# Antibody Fv Mutations Against a DUF1858 Domain-Containing Protein

The target is a DUF1858 domain-containing protein from Calditrichota.

Target sequence: MKKQYNSTKKGYTMKITANMLIEDIVEQFPETIRPMQEMGVQCMVCGEPVWGTLEEKVKEKGMDNLEEIVQRLNDVVKNKEHVTEKGI

Starting antibody Fv, heavy chain (VH) and light chain (VL), each numbered sequentially: VH: EVQLLESGGDLIQPGGSLRLSCAASGVTISDYGMSWVRQAPGKGLEWVSIIGKKGGTYYADSVKGRFTISRDNSKNTLYLQMHSLRAEDTAVYYCARGVRFSRMDVWGKGTTVTVSS VL: DIVMTQSPSFLSASVGDRVTITCRASQGINKYVAWYQQKPGKAPKLLIQAASTLHSGVPSRFSGSGSGTEFTLTISSLQPEDFATYYCQQYYSKHATFGQGTKVEIK

Co-folded model of the target and the binder:
Amino acid sequence: MKKQYNSTKKGYTMKITANMLIEDIVEQFPETIRPMQEMGVQCMVCGEPVWGTLEEKVKEKGMDNLEEIVQRLNDVVKNKEHVTEKGI
Amino acid sequence: EVQLLESGGDLIQPGGSLRLSCAASGVTISDYGMSWVRQAPGKGLEWVSIIGKKGGTYYADSVKGRFTISRDNSKNTLYLQMHSLRAEDTAVYYCARGVRFSRMDVWGKGTTVTVSS
Amino acid sequence: DIVMTQSPSFLSASVGDRVTITCRASQGINKYVAWYQQKPGKAPKLLIQAASTLHSGVPSRFSGSGSGTEFTLTISSLQPEDFATYYCQQYYSKHATFGQGTKVEIK
Repeated sequence: MKKQYNSTKKGYTMKITANMLIEDIVEQFPETIRPMQEMGVQCMVCGEPVWGTLEEKVKEKGMDNLEEIVQRLNDVVKNKEHVTEKGI
Repeated sequence: EVQLLESGGDLIQPGGSLRLSCAASGVTISDYGMSWVRQAPGKGLEWVSIIGKKGGTYYADSVKGRFTISRDNSKNTLYLQMHSLRAEDTAVYYCARGVRFSRMDVWGKGTTVTVSS
Repeated sequence: DIVMTQSPSFLSASVGDRVTITCRASQGINKYVAWYQQKPGKAPKLLIQAASTLHSGVPSRFSGSGSGTEFTLTISSLQPEDFATYYCQQYYSKHATFGQGTKVEIK
């Protein structure tokens, strides 16, 4: 069954993928912090992004809805202009 | 301009201790992750340690338990405290701006540590 | 730790040549690779981050590509000032690692 990425036909390239680092996600898309917390994904500890990929953090919590989480986060960011990563 | 300047490198016997310093200007180091990277003579780059913006510290396995990274934000200075030095710690030590999720975009000139009996 | 393996270790080329350096990671690391240039007696200089993003001030003849486990640095037309050793570095894991380096000589 391979329809998960075809459900976003306007954007074949999702902005957020399961193998992105949490720090990268929250730096590029700070609007995802609250949704991640609401879904039970730990993304911040003591004001710093946690270590690891989105997939790693979802699996550490024993959650089995990774594809739903990825889709939800992409929905959060789809209507906003975002600065792509550049040299600092 | 952002500048990083290392000091404290020396010739020392195995088992000895040194503290390296990295004085920063043109940047507030508490806003960034800061790293130490070393290069043995004629060899490649080896990451040594990083301190994150909020003070989390990480070390390469080769130095864990012997080296301590720290910073003094009031002096805008990064430190590497080295104990139980070994011949294989002989290297030029660079400080660099960046956390491990970032590239190291500003490097110091390096300070040389030589561990020889 | 994630091992980064560069090839070739040594490269001889002429001014104007296209040069490609490859870096292979021992596991998938997404795009989290940086490339550095180091000249003798000098500190490394960041060229590329996130596999393909040029750092500010880097000439456009430098480019990077790759994702997952295989990454390349390309110099489209080698210049005399491009003599250096080039390093890839992964920043995917908390224990950053570098490739062993590729020394580029002009011949």

All structures here are computed, and every reported effect rests on how a structure prediction model scores the interface; nothing has been measured.

## 1. Heavy-chain K54→S + F101→K, light-chain N30→S + K94→I

Against the target, the K54→S + F101→K + N30→S + K94→I form is predicted to perform worse than the running best, here the starting design, which is kept. Before the change, heavy-chain K54 packs on target E48 and bonds to it through its backbone, while F101 packs on target E23 and W51. Light-chain N30 hydrogen-bonds to target N19, and K94 packs on W51. The candidate yields no reliable pose, so its new contacts cannot be read. The set removes an aromatic ring and shortens a polar side chain, either of which may matter, but the four mutations cannot be separated.

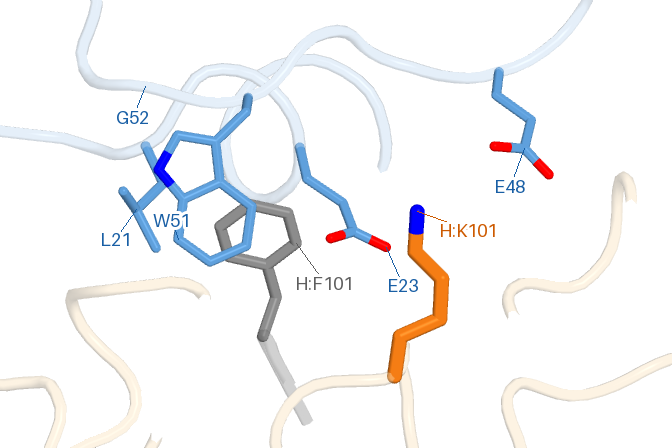
Heavy-chain F101→K laid onto the earlier design's pose, with the old side chain in gray, the new one in orange and target residues L21, E23, E48, W51 and G52 in blue. Throughout, dashed lines are the polar contacts of just the one model drawn; the text goes by what most predictions agree on, which may be fewer bonds.

## 2. Heavy-chain G52→R

Model output for G52→R: improved binding to the target. The mutation is carried forward. G52, in CDR-H2, has no side chain and only grazes target E48. R52 forms salt bridges with target E23 and E48, packs on E48 and W51, and hydrogen-bonds to the backbone of P49. The likely reason is charge: a long, positive side chain now meets two acidic residues. As a single mutation, it takes the credit for the predicted gain.

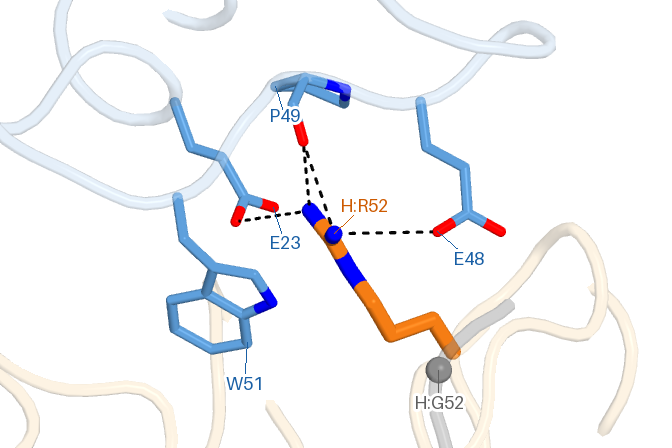
Heavy-chain G52→R beside target residues E23, E48, P49 and W51.

## 3. Heavy-chain V99→L

The V99→L variant is built from the running best, which now holds R52. Toward the target, it is predicted to be neither stronger nor weaker, and V99 stays. This CDR-H3 position has no lasting contact with the target as either valine or leucine. The neighboring R100 loses a salt bridge with target D24, yet the prediction hardly moves. Both side chains are hydrophobic and similar in size, which may be why the swap is tolerated.

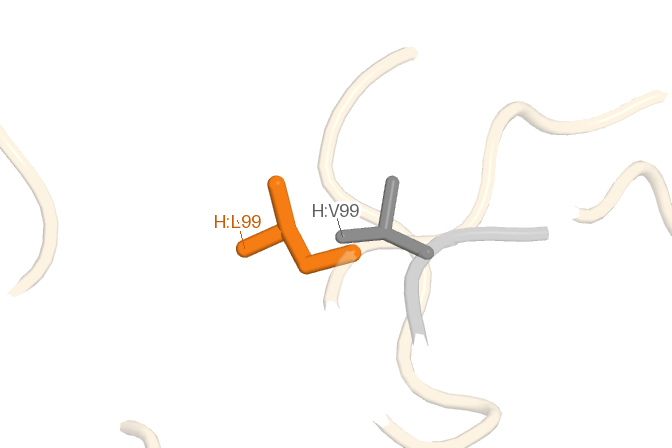
Heavy-chain V99→L, with no target residue close enough to be drawn.

## 4. Heavy-chain R52→K, light-chain S93→P

It would seem from the model that R52→K + S93→P leaves affinity for the target far lower. The running best keeps R52 and S93. R52 had been bridging target E23 and E48, packing on E48 and W51, and bonding to the P49 backbone; light-chain S93 lay only at the edge of W51. No dependable pose emerges for the pair. Lysine preserves the positive charge, so charge alone may not be enough at position 52, but P93 could equally be at fault.

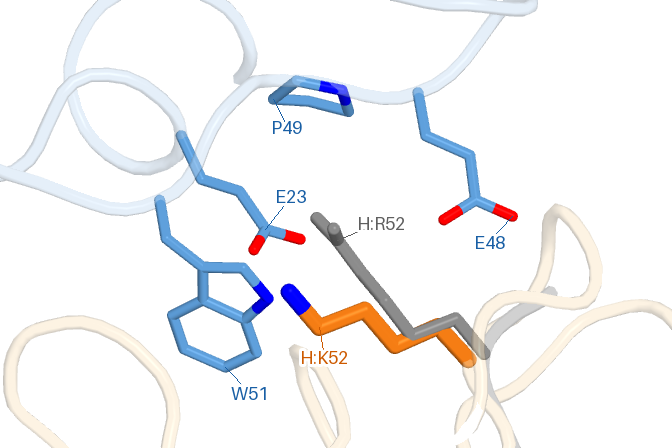
Heavy-chain R52→K laid onto the earlier design's pose, near target residues E23, E48, P49 and W51.

## 5. Heavy-chain R52→N, light-chain Y91→M

Against the target, the R52→N + Y91→M form is predicted to perform far worse than the running best, which is unchanged. Asparagine is shorter than arginine and uncharged, so it cannot form the salt bridges that R52 makes with target E23 and E48. That loss is a plausible cause. Light-chain Y91 had only a marginal contact with target L21, but its replacement came at the same time, and the model gives no trustworthy pose in which to judge either mutation.

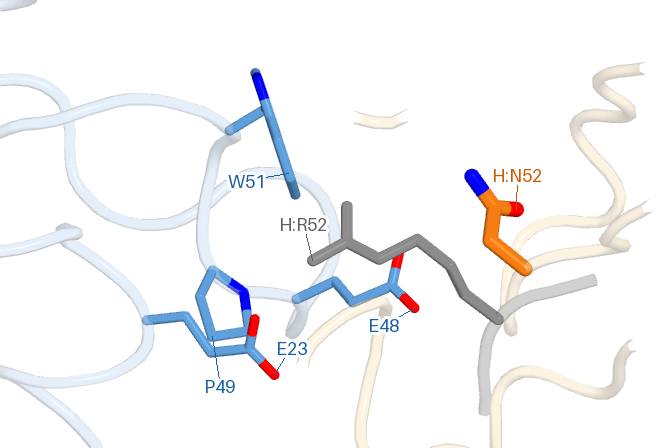
Heavy-chain R52→N near target residues E23, E48, P49 and W51.

## 6. Light-chain K31→N + Y92→F

Model output for K31→N + Y92→F: improved binding to the target. Both mutations are carried forward. In the running best, light-chain K31 merely brushes target D24, and N31 has no stable contact at all. Y92 packs on target T53; F92 packs on T53 and also on L21. Phenylalanine lacks tyrosine's polar hydroxyl, which may suit hydrophobic L21 better. The contacts point toward position 92, though the two mutations were not tested apart.

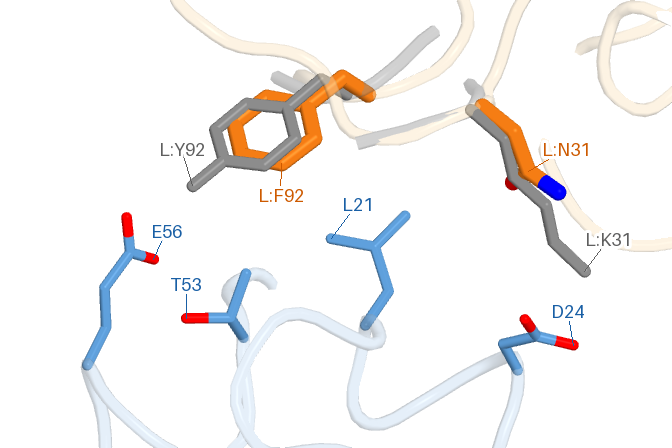
Light-chain Y92→F and K31→N near target residues L21, D24, T53 and E56.

## 7. Heavy-chain F101→P

The F101→P variant is built from the running best. Toward the target, it is predicted to be the stronger binder, and P101 is carried forward. F101 packs on target L21, E23 and D24, whereas P101 packs on D24 alone. The gains lie next door: R100 now packs on E23 and forms a salt bridge with E48, and the K53 backbone hydrogen-bonds to E48. In exchange, R52 loses its salt bridge with E48, and G55 loses a backbone bond to the same residue. The smaller proline may leave R100 more room among the acidic residues.

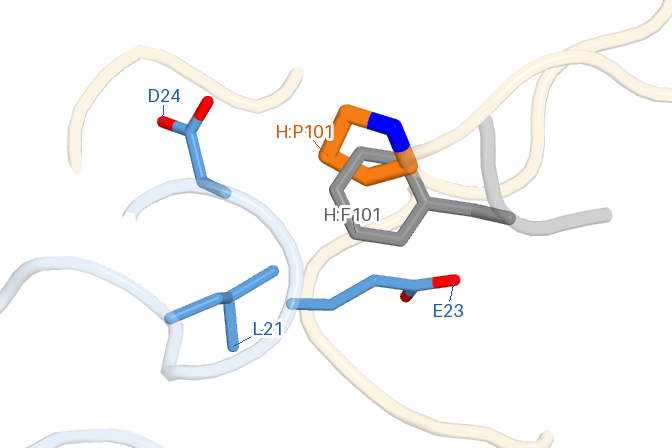
Heavy-chain F101→P near target residues L21, E23 and D24.

## 8. Heavy-chain K53→R + G55→D + Y58→S, light-chain N31→P

It would seem from the model that K53→R + G55→D + Y58→S + N31→P leaves affinity for the target lower. None of the four is kept. R53 retains the backbone bond to target E48, and D55 gains one. S58 loses both the hydrogen bond and the packing that Y58 had with W51. Light-chain position 31 touches nothing steadily before or after, but nearby N30 trades its side-chain bonds to N19 for a backbone one, and F92 leaves L21. R100 does gain a salt bridge with E27. D55 sets a negative charge beside acidic E48, a possible source of repulsion, but the mutations are not separated.

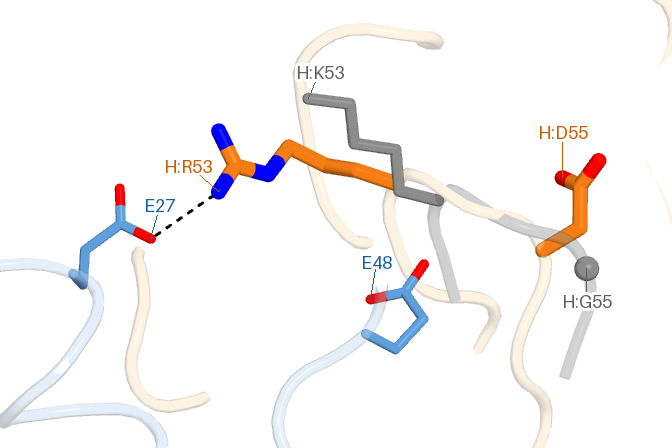
Heavy-chain K53→R and G55→D near target residues E27 and E48.

## 9. Heavy-chain K54→A

Against the target, the K54→A form is predicted to perform on a par with the running best, which keeps K54. Lysine packs on target G47 and E48; alanine gives up G47 but still packs on E48. The hydrogen bond to E48 also survives. Because that bond comes from the binder's backbone, it need not depend on the lysine side chain, which probably explains the small effect.

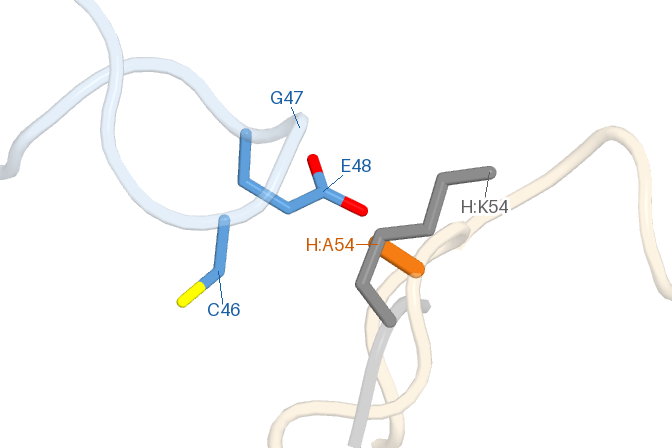
Heavy-chain K54→A near target residues C46, G47 and E48.

## 10. Light-chain S93→K

Model output for S93→K: unaltered binding to the target. S93 is retained. Serine sits at the margin of target W51, while K93 forms a salt bridge with E56. The opposite charges match, yet no net gain is predicted, and the contacts do not show what offsets the new bridge.

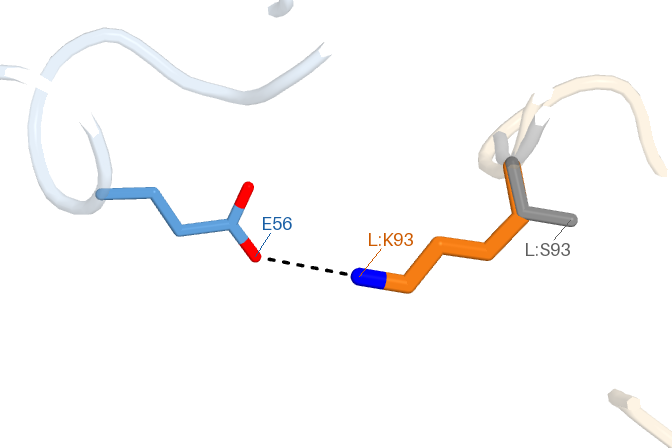
Light-chain S93→K near target residue E56.

## 11. Heavy-chain K54→S + R103→A, light-chain N30→Y + F92→L

The K54→S + R103→A + N30→Y + F92→L variant is built from the running best. Toward the target, it is predicted to be much the weaker binder, and none of its mutations is kept. The whole pose shifts. Y30 packs on target N19 and T53 but loses N30's hydrogen bonds to N19. L92 holds L21 and drops T53. S54 loses its backbone bond to E48, as does K53, and R100 loses its salt bridge there; R52 regains one. Position 103 touches nothing in either form. Replacing a compact amide with a bulky ring at position 30 may contribute, but blame cannot be assigned.

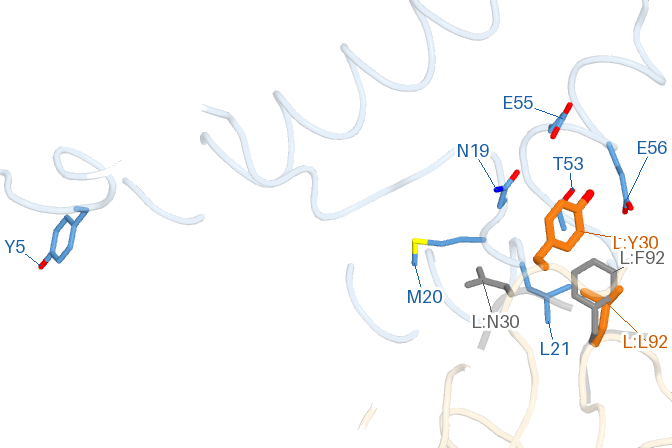
Light-chain N30→Y and F92→L near target residues Y5, N19, M20, L21, T53, E55 and E56.

## 12. Heavy-chain R52→F + Y58→G, light-chain N30→E + S52→M

It would seem from the model that R52→F + Y58→G + N30→E + S52→M leaves affinity for the target far lower. The running best stands. It had heavy-chain R52 in a salt bridge with target E23, Y58 on W51, and light-chain N30 bonded to N19; light-chain S52 had no steady contact. The candidate's placement is too uncertain to interpret. F52 cannot supply the positive charge that faced E23, a likely handicap, although three other mutations accompany it.

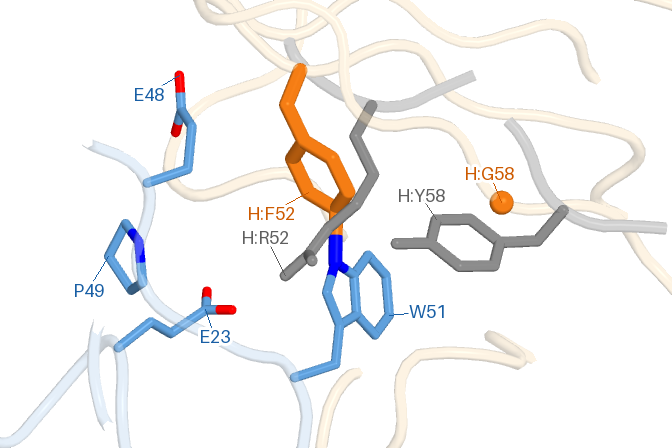
Heavy-chain R52→F and Y58→G near target residues E23, E48, P49 and W51.

## 13. Heavy-chain Y58→K, light-chain S52→N + Y91→H + K94→S

Against the target, the Y58→K + S52→N + Y91→H + K94→S form is predicted to perform worse than the running best, which is kept. K58 still packs on target W51 but lacks tyrosine's hydrogen bond. S94 also still packs on W51, H91 remains marginal to L21, and light-chain position 52 stays out of contact. Elsewhere, R100 gains a salt bridge with E27, and P101 moves from D24 to E23. These modest changes do not explain the result.

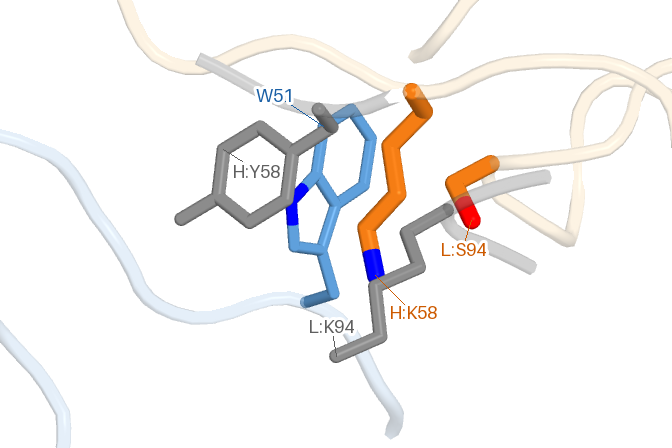
Heavy-chain Y58→K and light-chain K94→S near target residue W51.

## 14. Heavy-chain G98→A

Model output for G98→A: impaired binding to the target. G98 stays. Neither residue touches the target, yet the surroundings change: R100 exchanges salt bridges with target E23 and E48 for one with D24, K54 no longer packs on G47, and P101 gains packing on W51. Even alanine's small side chain may be enough to disturb CDR-H3 and redirect R100.

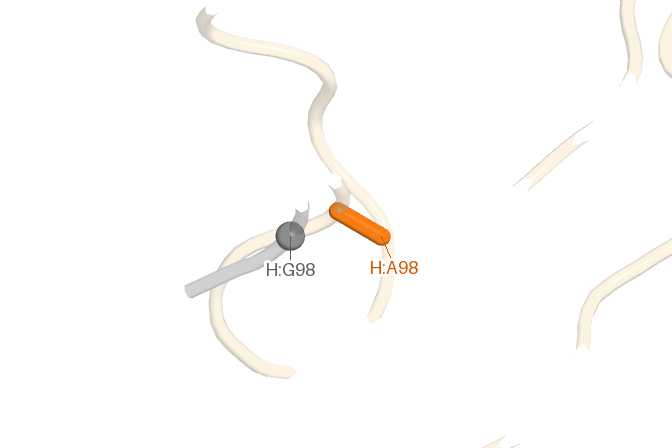
Heavy-chain G98→A, with no target residue close enough to be drawn.

## 15. Light-chain N30→Q

The N30→Q variant is built from the running best. Toward the target, it is predicted to be the weaker binder, so N30 remains. Q30 still packs on target N19 and keeps one hydrogen bond to it, but loses the bond to N19's backbone. Nearby light-chain Y32 stops packing on M20. Both side chains carry the same amide, so the extra length of glutamine is the probable problem.

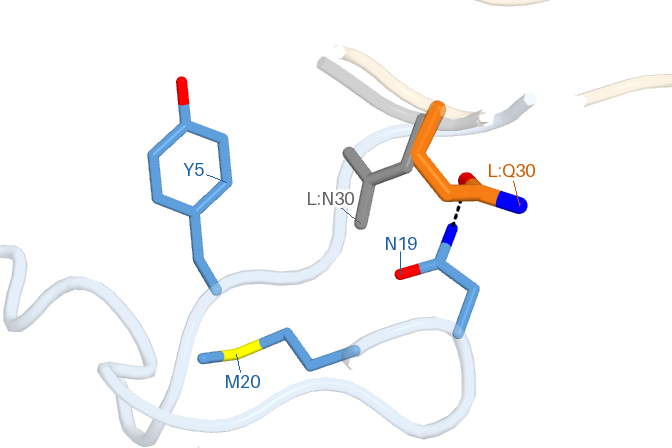
Light-chain N30→Q near target residues Y5, N19 and M20.

## 16. Heavy-chain Y58→N

It would seem from the model that Y58→N leaves affinity for the target where it was. Y58 is retained. Asparagine loses both the hydrogen bond and the packing on target W51, while R100 gains a salt bridge with E27. That new charge pairing may compensate for the lost aromatic contact.

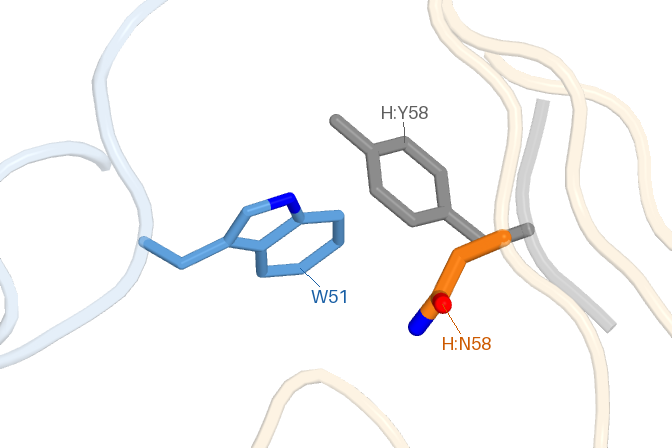
Heavy-chain Y58→N near target residue W51.

## 17. Heavy-chain K53→R + K54→A + V99→L, light-chain H95→N

Against the target, the K53→R + K54→A + V99→L + H95→N form is predicted to perform better than the running best, and all four mutations are carried forward. R53 keeps the backbone bond to target E48 and adds a salt bridge with E27. A54 retains its backbone bond and packing at E48, L99 comes just within reach of K86 and G87, and N95 has no steady contact. The pose shifts, and R52 regains its salt bridge with E48. Added positive charge near E27 and E48 is a plausible reason, but the gain belongs to the set.

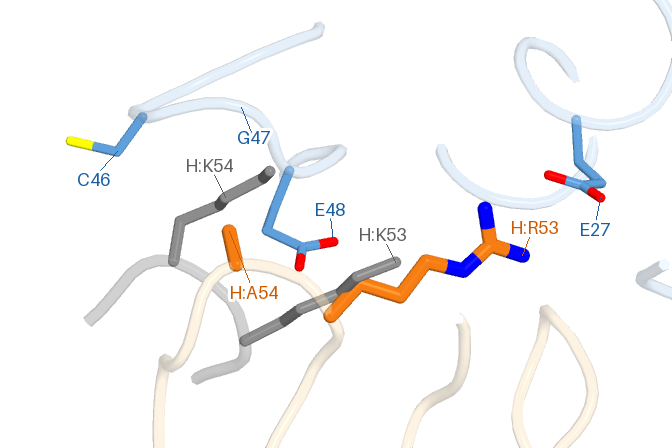
Heavy-chain K54→A and K53→R near target residues E27, C46, G47 and E48.

## Overall best and what this target wants

The last candidate is the overall best, predicted to be far better than the start. It combines heavy-chain G52→R, K53→R, K54→A, V99→L and F101→P with light-chain K31→N, Y92→F and H95→N.

Final design: VH: EVQLLESGGDLIQPGGSLRLSCAASGVTISDYGMSWVRQAPGKGLEWVSIIRRAGGTYYADSVKGRFTISRDNSKNTLYLQMHSLRAEDTAVYYCARGLRPSRMDVWGKGTTVTVSS VL: DIVMTQSPSFLSASVGDRVTITCRASQGINNYVAWYQQKPGKAPKLLIQAASTLHSGVPSRFSGSGSGTEFTLTISSLQPEDFATYYCQQYFSKNATFGQGTKVEIK

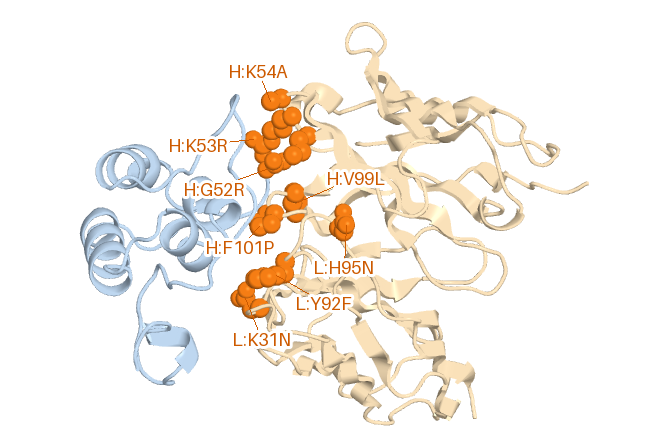
The whole final complex, with the target in pale blue, the binder in pale orange and the side chains that differ from the start as orange spheres.

The predictions favor positive charge against the target's acidic patch of E23, E27 and E48. Heavy-chain position 52 is the clearest case: arginine helped on its own, while lysine, asparagine and phenylalanine all appeared in much weaker candidates, though never alone. R53 and R100 reach the same patch in the final design; R100 itself was never varied.

Other CDR-H3 positions favor restraint. Proline at 101 beat phenylalanine, and glycine at 98 beat alanine. At 54, alanine serves as well as lysine. Tyrosine at 58 contacts target W51, but asparagine matched it, so that contact looks dispensable.

On the light chain, N30 suits target N19: glutamine was weaker alone, and serine, tyrosine and glutamate sat in losing sets. Y32, never varied, spans M20, L21 and D24. Phenylalanine at 92 is favored against L21 and T53, with its benefit not isolated from N31.

The predictions advise against losing arginine at 52, lengthening N30 or adding bulk at G98. More tentatively, they caution against an acidic residue at heavy-chain position 55, close to E48.